The binder covered a mostly β-strand surface of Protein ApaG from Shewanella pealeana, along with neighboring loops and a short stretch of helix.

The target sequence: MNQLAASVSVDVQTAYIETQSSPDEDKYLFSYTITISNLSNEAITLKSRHWCITDADGRKSEVHGTGVVGETPTIKPNSSYEYTSGTVLETPLGVMEGSYTMVDSDGNEFEAPISAFRLSIPGLLH

The starting binder, a 119-residue nanobody: QVQLVESGGGVVQPGRSLRLSCAASGFTSGLIWEGWYRQAPGKQRELVAYILIDLDPPRYADSVKGRFTISRDNSKNTMYLQMNSLKPEDTAVYYCARLSAIADENLYWGQGTQVTVSS

Computed backbone of the complex, before any changes:
Amino acid sequence: MNQLAASVSVDVQTAYIETQSSPDEDKYLFSYTITISNLSNEAITLKSRHWCITDADGRKSEVHGTGVVGETPTIKPNSSYEYTSGTVLETPLGVMEGSYTMVDSDGNEFEAPISAFRLSIPGLLH
Amino acid sequence: QVQLVESGGGVVQPGRSLRLSCAASGFTSGLIWEGWYRQAPGKQRELVAYILIDLDPPRYADSVKGRFTISRDNSKNTMYLQMNSLKPEDTAVYYCARLSAIADENLYWGQGTQVTVSS
């Protein structure tokens, strides 16, 4: 793992969006709130994201995109950036994981991994 | 056809208020993530405020907290940005945006409305 990547912490909180979901149509909506903390002594800039999403039937989807929520934030040393976004699954359970491509203060790219996290309707998993 | 149409921009003096509107049509997604962005000349577009319909409270950029309020009228499928205590630094083209509803954070964008704050 790149030393700078080890200084980037990615915390995720998820929620099921019942009011916009339609289980009868196999449509399960989730939000994820992500806090990216820069524990290093230099500024880093989020350039792009990569998501791998696996549903309960084992179907995989990949997402690549510039920035997050229309932004390419620069995170100062010892500071955090927080955003909320969402996704839809065809099953009541799934897993998301991926990475952010970051740029350090010298313009060098590195990857900050996003540990796998579950998306699940309430009461399905313990 | 998906469409976002902004209105309510204009020229105002510092300290005054404006209310922006964003009317949405043609969207079939159930996820409603909508936001306001602004772009000043020569600068990158920045997120000003956003709302996810089940997220309470809305989120704001630090530079506008306490001065701007985002809201939504679901019956009109219209989002608003109330901008109080406007400053020259708020001068920008303001865009509304909405997520495409999949973990694809591609945004549908409006055409933009100009806000100019000057004496």

All structures and binding effects here came from computation and should not be taken as experimental measurements. Residues are numbered sequentially along each chain, not by an antibody scheme. Each candidate was built on the baseline, the best design up to that point.

## Candidate 1: Ile32Ser + Trp33Met

In the binder's CDR1 loop, the Ile32 backbone hydrogen-bonded to target Gln20, while Trp33 rested against target Val69 and bonded to the Thr84 backbone. Introducing Ile32Ser + Trp33Met lowered the predicted affinity. No reliable bound structure emerged. Methionine cannot supply tryptophan's ring hydrogen bond, a plausible cost, though neither substitution was tested alone.

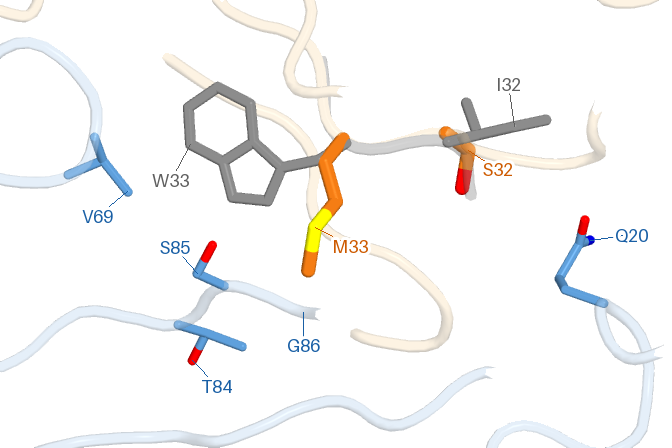
Ile32Ser + Trp33Met near target Gln20, Val69 and Thr84, with old side chains gray, new ones orange and target residues blue. The close-ups each come from a single predicted structure, whose polar contacts are dashed; the discussion ignores those that don't recur across predictions.

## Candidate 2: Gly30Phe

Gly30, also in CDR1, only grazed target Gln20 and Leu29. The computed binding call for Gly30Phe was a loss. The binder could not be placed with confidence, perhaps because the loop, as it stood, had no room for a large ring.

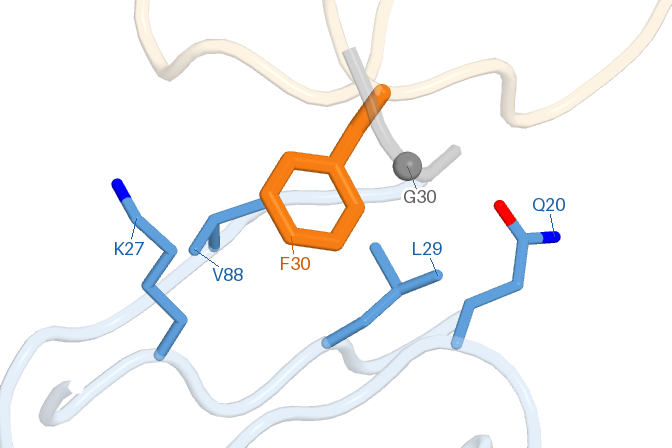
Gly30Phe beside target Gln20, Lys27, Leu29 and Val88.

## Candidate 3: Gly30Phe + Leu31Ile

The same substitution returned with a change at binder Leu31, which lay against target Leu29 and Gly86. Gly30Phe + Leu31Ile was predicted to be highly favorable for binding and became the baseline.

The binder shifted, settling Phe30 against target Lys27, Leu29 and Val88. The backbones of Phe30 and Ile31 bonded to target Gln20, and binder Ile32 took over the packing on target Leu29 and Gly86. Since phenylalanine alone had fared poorly, β-branched isoleucine probably reshaped the loop so the ring could reach this largely nonpolar patch.

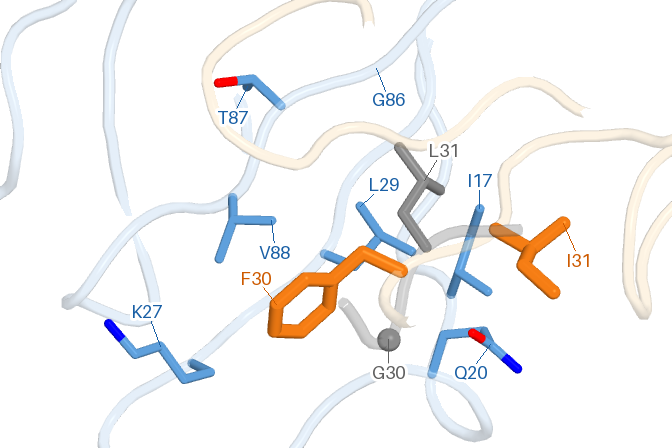
Gly30Phe + Leu31Ile with target Gln20, Lys27, Leu29, Gly86 and Val88.

## Candidate 4: Ile31Tyr + Ile32Gln

Binder Ile31 held target Gln20 through its backbone, and Ile32 covered target Leu29, Ser85 and Gly86. With Ile31Tyr + Ile32Gln, the modelled affinity fell sharply. Tyr31 barely reached the target, while Gln32 bonded to the backbone of target Gly86 and Thr87. The binder moved, and its Phe30 left target Leu29 and Val88, a loss the new hydrogen bonds apparently could not repay.

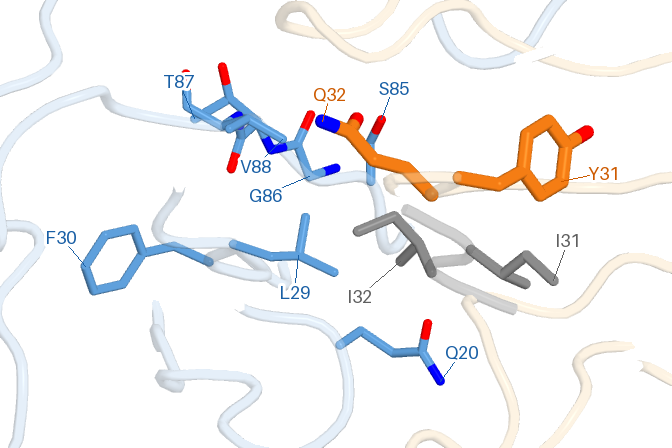
Ile31Tyr + Ile32Gln among target Gln20, Leu29, Gly86 and Thr87.

## Candidate 5: Asp54Gly + Leu55Asp

In CDR2, Asp54 hydrogen-bonded to target Thr19, and Leu55 touched target Ala15 and Ile17. In the Asp54Gly + Leu55Asp variant, predicted recognition of the target was about equal to that of the baseline, which was retained. Neither new residue kept a steady contact, suggesting that this edge of the interface contributed little.

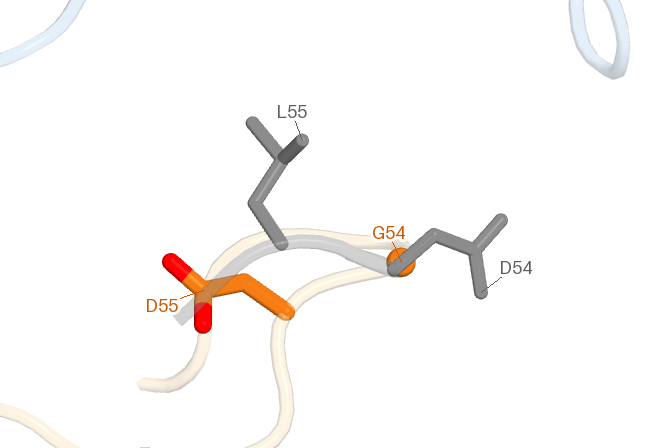
Asp54Gly + Leu55Asp, with the old binder overlaid on the new pose and no target residue close enough to draw.

## Candidate 6: Pro57Lys

Pro57 in CDR2 had no lasting contact with the target. Pro57Lys was a predicted gain for binding and was carried forward. Lys57 made no lasting contact either. Elsewhere, binder Ile32 picked up target Thr84, and Asp54 stopped packing against target Thr19. These small changes did not explain the gain, though removing proline may have relaxed the loop.

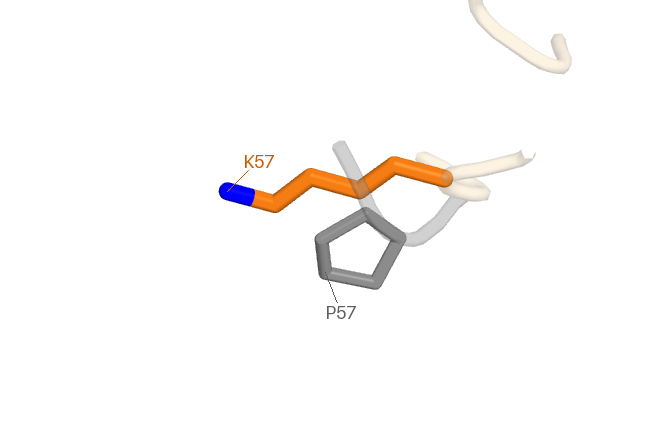
Pro57Lys, with no target residue within drawing range.

## Candidate 7: Ala103Asp

In this baseline, Ala103 of CDR3 made no steady target contact. Introducing Ala103Asp kept the expected affinity about the same, and the baseline stood. Aspartate also found no partner, so its charge probably stayed in solvent.

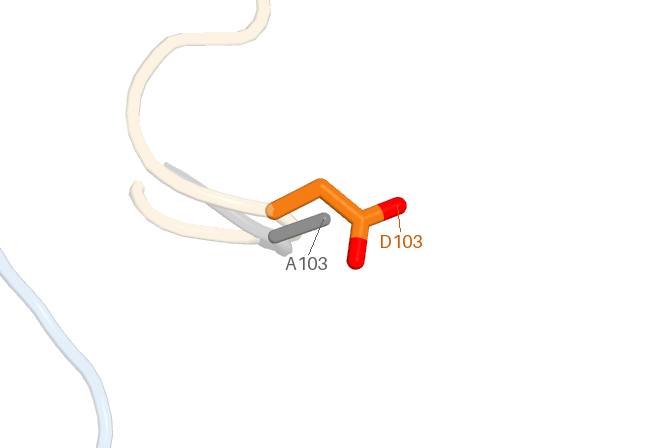
Ala103Asp, with no target residue near enough to show.

## Candidate 8: Ser29Lys + Ala101Gly

Ser29 in CDR1 brushed target Gln20, and Ala101 in CDR3 sat against target Gly86 and Thr87. The computed call for Ser29Lys + Ala101Gly was essentially no change in binding, so neither was kept. Lys29 skimmed target Gln20 and Glu25, while Gly101 formed a backbone-to-backbone hydrogen bond with target Val88. That bond may have offset the lost methyl packing.

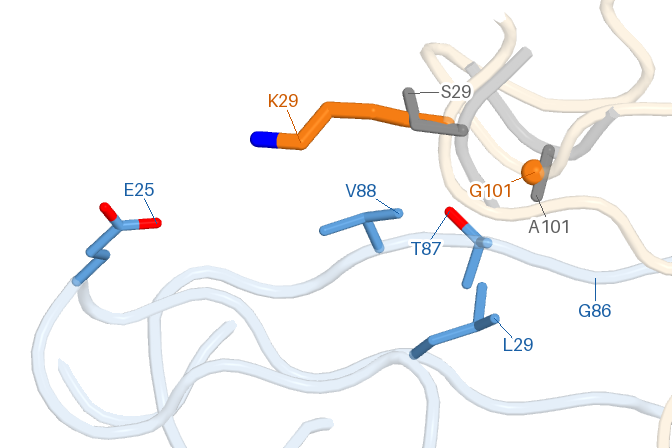
Ser29Lys + Ala101Gly with target Glu25, Gly86, Thr87 and Val88.

## Candidate 9: Asp54Ala + Glu105Leu

Binder Asp54 now leaned on target Ile17. Glu105 in CDR3 formed a salt bridge with target Arg49 and hydrogen bonds with target Ser85 and the Val69 backbone. Asp54Ala + Glu105Leu was predicted to be strongly unfavorable for binding, and no dependable pose resulted. Losing Asp54 had been tolerated in candidate 5, so suspicion fell on Leu105, whose side chain can form neither salt bridges nor hydrogen bonds.

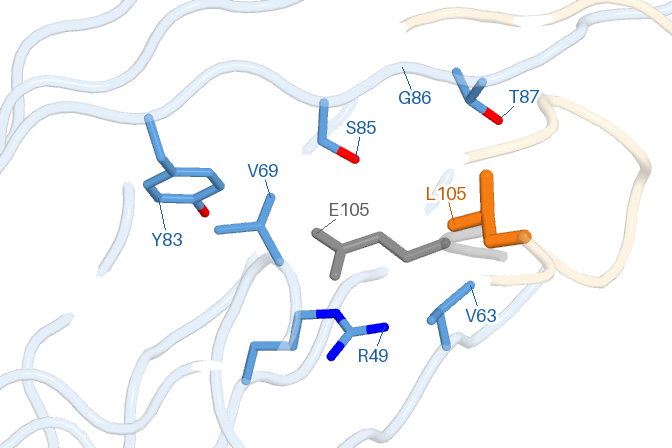
Glu105Leu near target Arg49, Val69 and Ser85.

## Candidate 10: Leu99Gly + Ala101Gly

Within CDR3, Leu99 packed against target Ser85, and Ala101 against target Gly86 and Thr87. With Leu99Gly + Ala101Gly, the predicted affinity fell. Gly99 lost contact, Gly101 only grazed the target, and the binder shifted, breaking the CDR1 backbone bonds to target Gln20. Ala101Gly had been tolerated in another pairing, so the missing leucine, or the combined flexibility of the glycines, was the likelier cause.

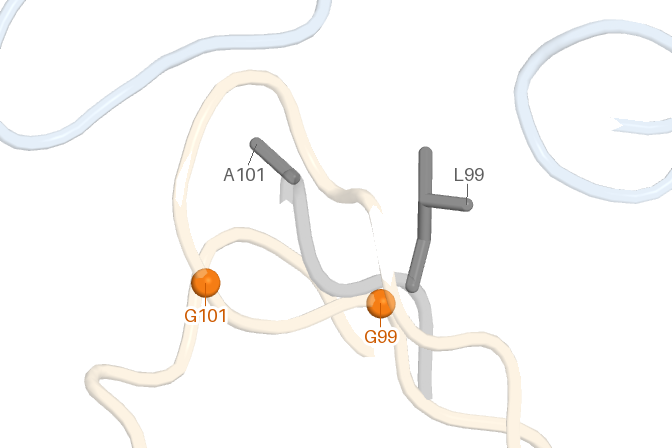
Leu99Gly + Ala101Gly, with the old binder overlaid on the new pose and no target residue in drawing range.

## Candidate 11: Ser29Lys + Ala103Asp

Binder Ser29 still just reached target Gln20, and Ala103 had no steady partner. In the Ser29Lys + Ala103Asp variant, modelled recognition of the target was slightly improved, making it the new baseline. The contacts were essentially unchanged and offered no explanation. Both substitutions had appeared in neutral candidates, so the small gain deserved little weight.

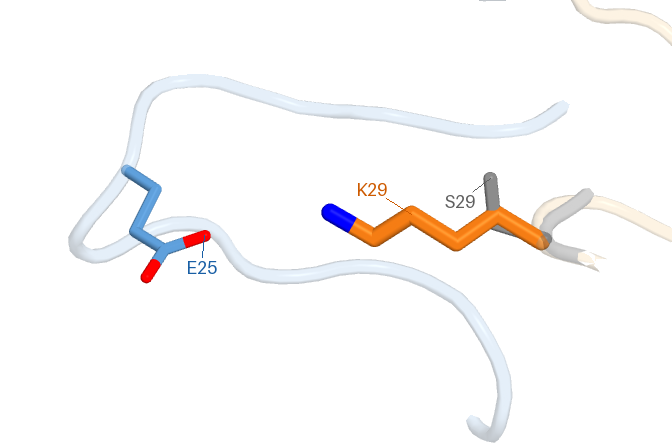
Ser29Lys beside target Glu25.

## Candidate 12: Phe30Met + Glu105Tyr

Binder Phe30 lay on target Lys27, Leu29 and Val88, while Glu105 paired with target Arg49. Phe30Met + Glu105Tyr was a large predicted loss for binding. Met30 preserved the ring's contacts. Tyr105 packed against target Arg49, Val68 and Gly70 and bonded to the Thr66 backbone, but gave up the salt bridge and glutamate's hydrogen bonds. As in candidate 9, losing the carboxylate was the likely cost, though it was not isolated.

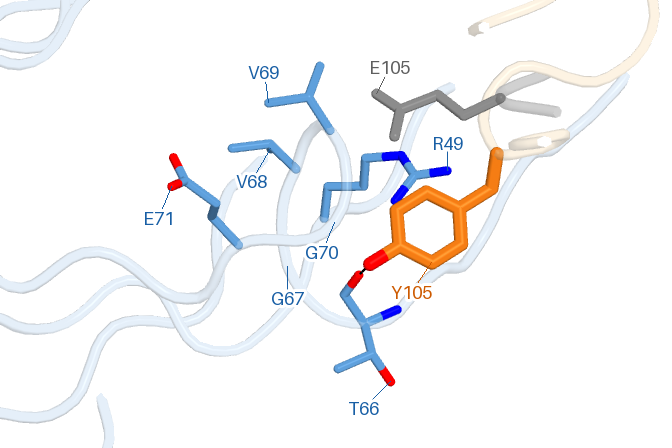
Glu105Tyr among target Arg49, Thr66, Val68, Val69 and Gly70.

## Candidate 13: Asp54Ser + Ala101Gly

Binder Asp54 touched target Ile17 and bonded to Thr19 and Gln20, while binder Ala101 rested on target Gly86 and Thr87. Introducing Asp54Ser + Ala101Gly left the computed affinity about level, and the baseline stayed. Ser54 kept only the Ile17 contact, and Gly101 made glancing ones. Both original side chains again seemed dispensable.

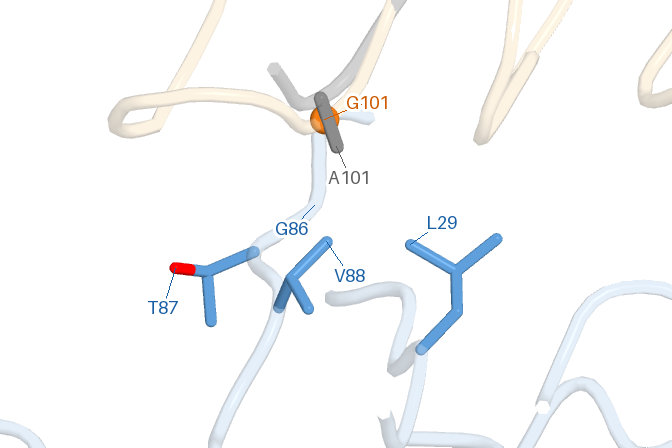
Ala101Gly near target Leu29, Gly86, Thr87 and Val88.

## Candidate 14: Ile31Tyr + Ala101Tyr

The backbone of binder Ile31 bonded to target Gln20, and Ala101 lay against target Gly86 and Thr87. The predicted binding call for Ile31Tyr + Ala101Tyr was a heavy loss. Tyr31 kept its backbone bond, and Tyr101 packed against target Leu29 and Val88, but binder Phe30 lost target Lys27, Leu29 and its bond to Gln20. Either tyrosine might have displaced it, and both candidates carrying Tyr31 disturbed that ring.

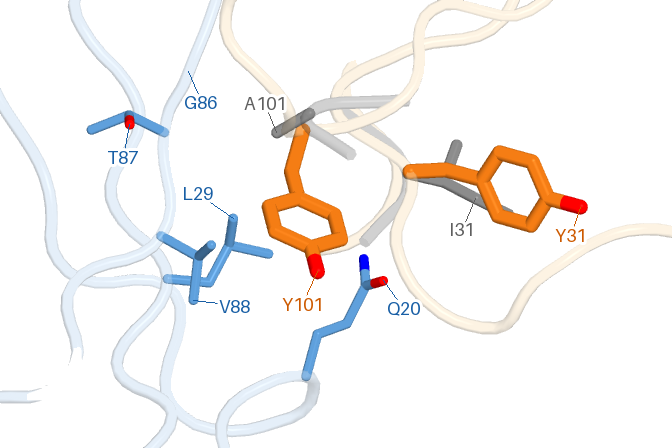
Ile31Tyr + Ala101Tyr with target Gln20, Leu29, Thr87 and Val88.

## Candidate 15: Ile31Val + Leu107Phe

Binder Ile31 had its backbone bond to target Gln20, and Leu107 in CDR3 skimmed target Val69 and Gly70. Ile31Val + Leu107Phe was predicted to be roughly neutral for binding and was not kept. Val31 preserved the bond, consistent with a β-branched residue suiting this position. Phe107 packed more fully on Val69 and Gly70, but binder Trp33 lost its packing on target Thr84, possibly an even trade.

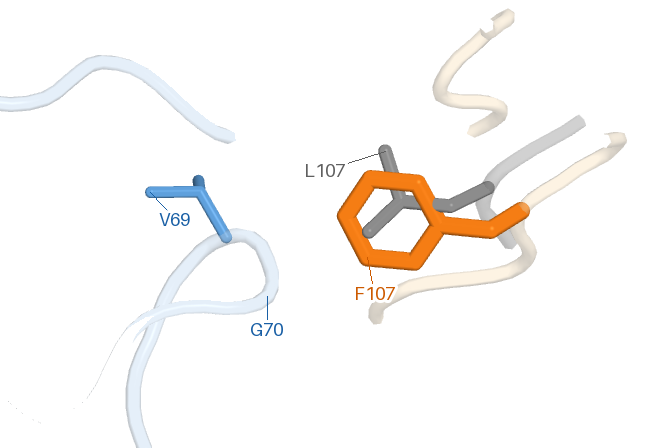
Leu107Phe beside target Val69 and Gly70.

## The best design

Candidate 11 was the best overall, with far better predicted binding than the start and a confidently modelled interface. It carried Ser29Lys + Gly30Phe + Leu31Ile + Pro57Lys + Ala103Asp.

Its sequence: QVQLVESGGGVVQPGRSLRLSCAASGFTKFIIWEGWYRQAPGKQRELVAYILIDLDKPRYADSVKGRFTISRDNSKNTMYLQMNSLKPEDTAVYYCARLSAIDDENLYWGQGTQVTVSS

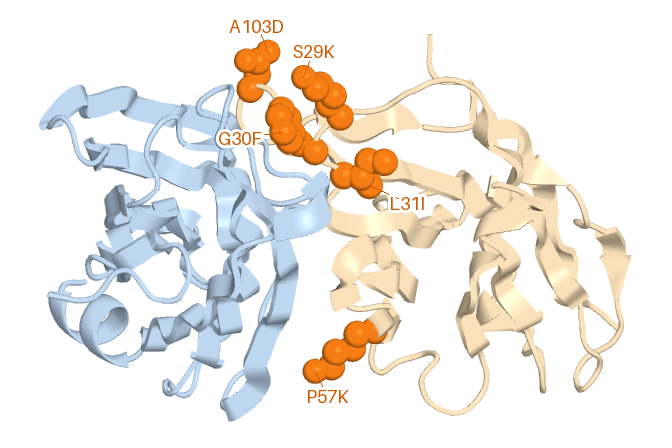
The final complex, with the target pale blue, the binder pale orange and side chains that differ from the start as orange spheres.

## What this target wants

The predictions favored a large hydrophobic side chain at binder position 30, lying on target Lys27, Leu29 and Val88. That worked with isoleucine or valine at 31, nonpolar Ile32 alongside, and the CDR1 backbone bonded to target Gln20. They also favored glutamate at binder position 105, facing target Arg49, and Trp33 and Leu99 against the target strand at Thr84 and Ser85, though that evidence came from paired substitutions.

Binder position 57 did better with lysine than proline, position 54 tolerated small replacements, and 101 accepted glycine while Leu99 remained. The changes to avoid were those that accompanied predicted losses: Phe30 while Leu31 remained, polar residues at 32, tyrosine at 31 or 101, glycines at both 99 and 101, and an uncharged residue at 105.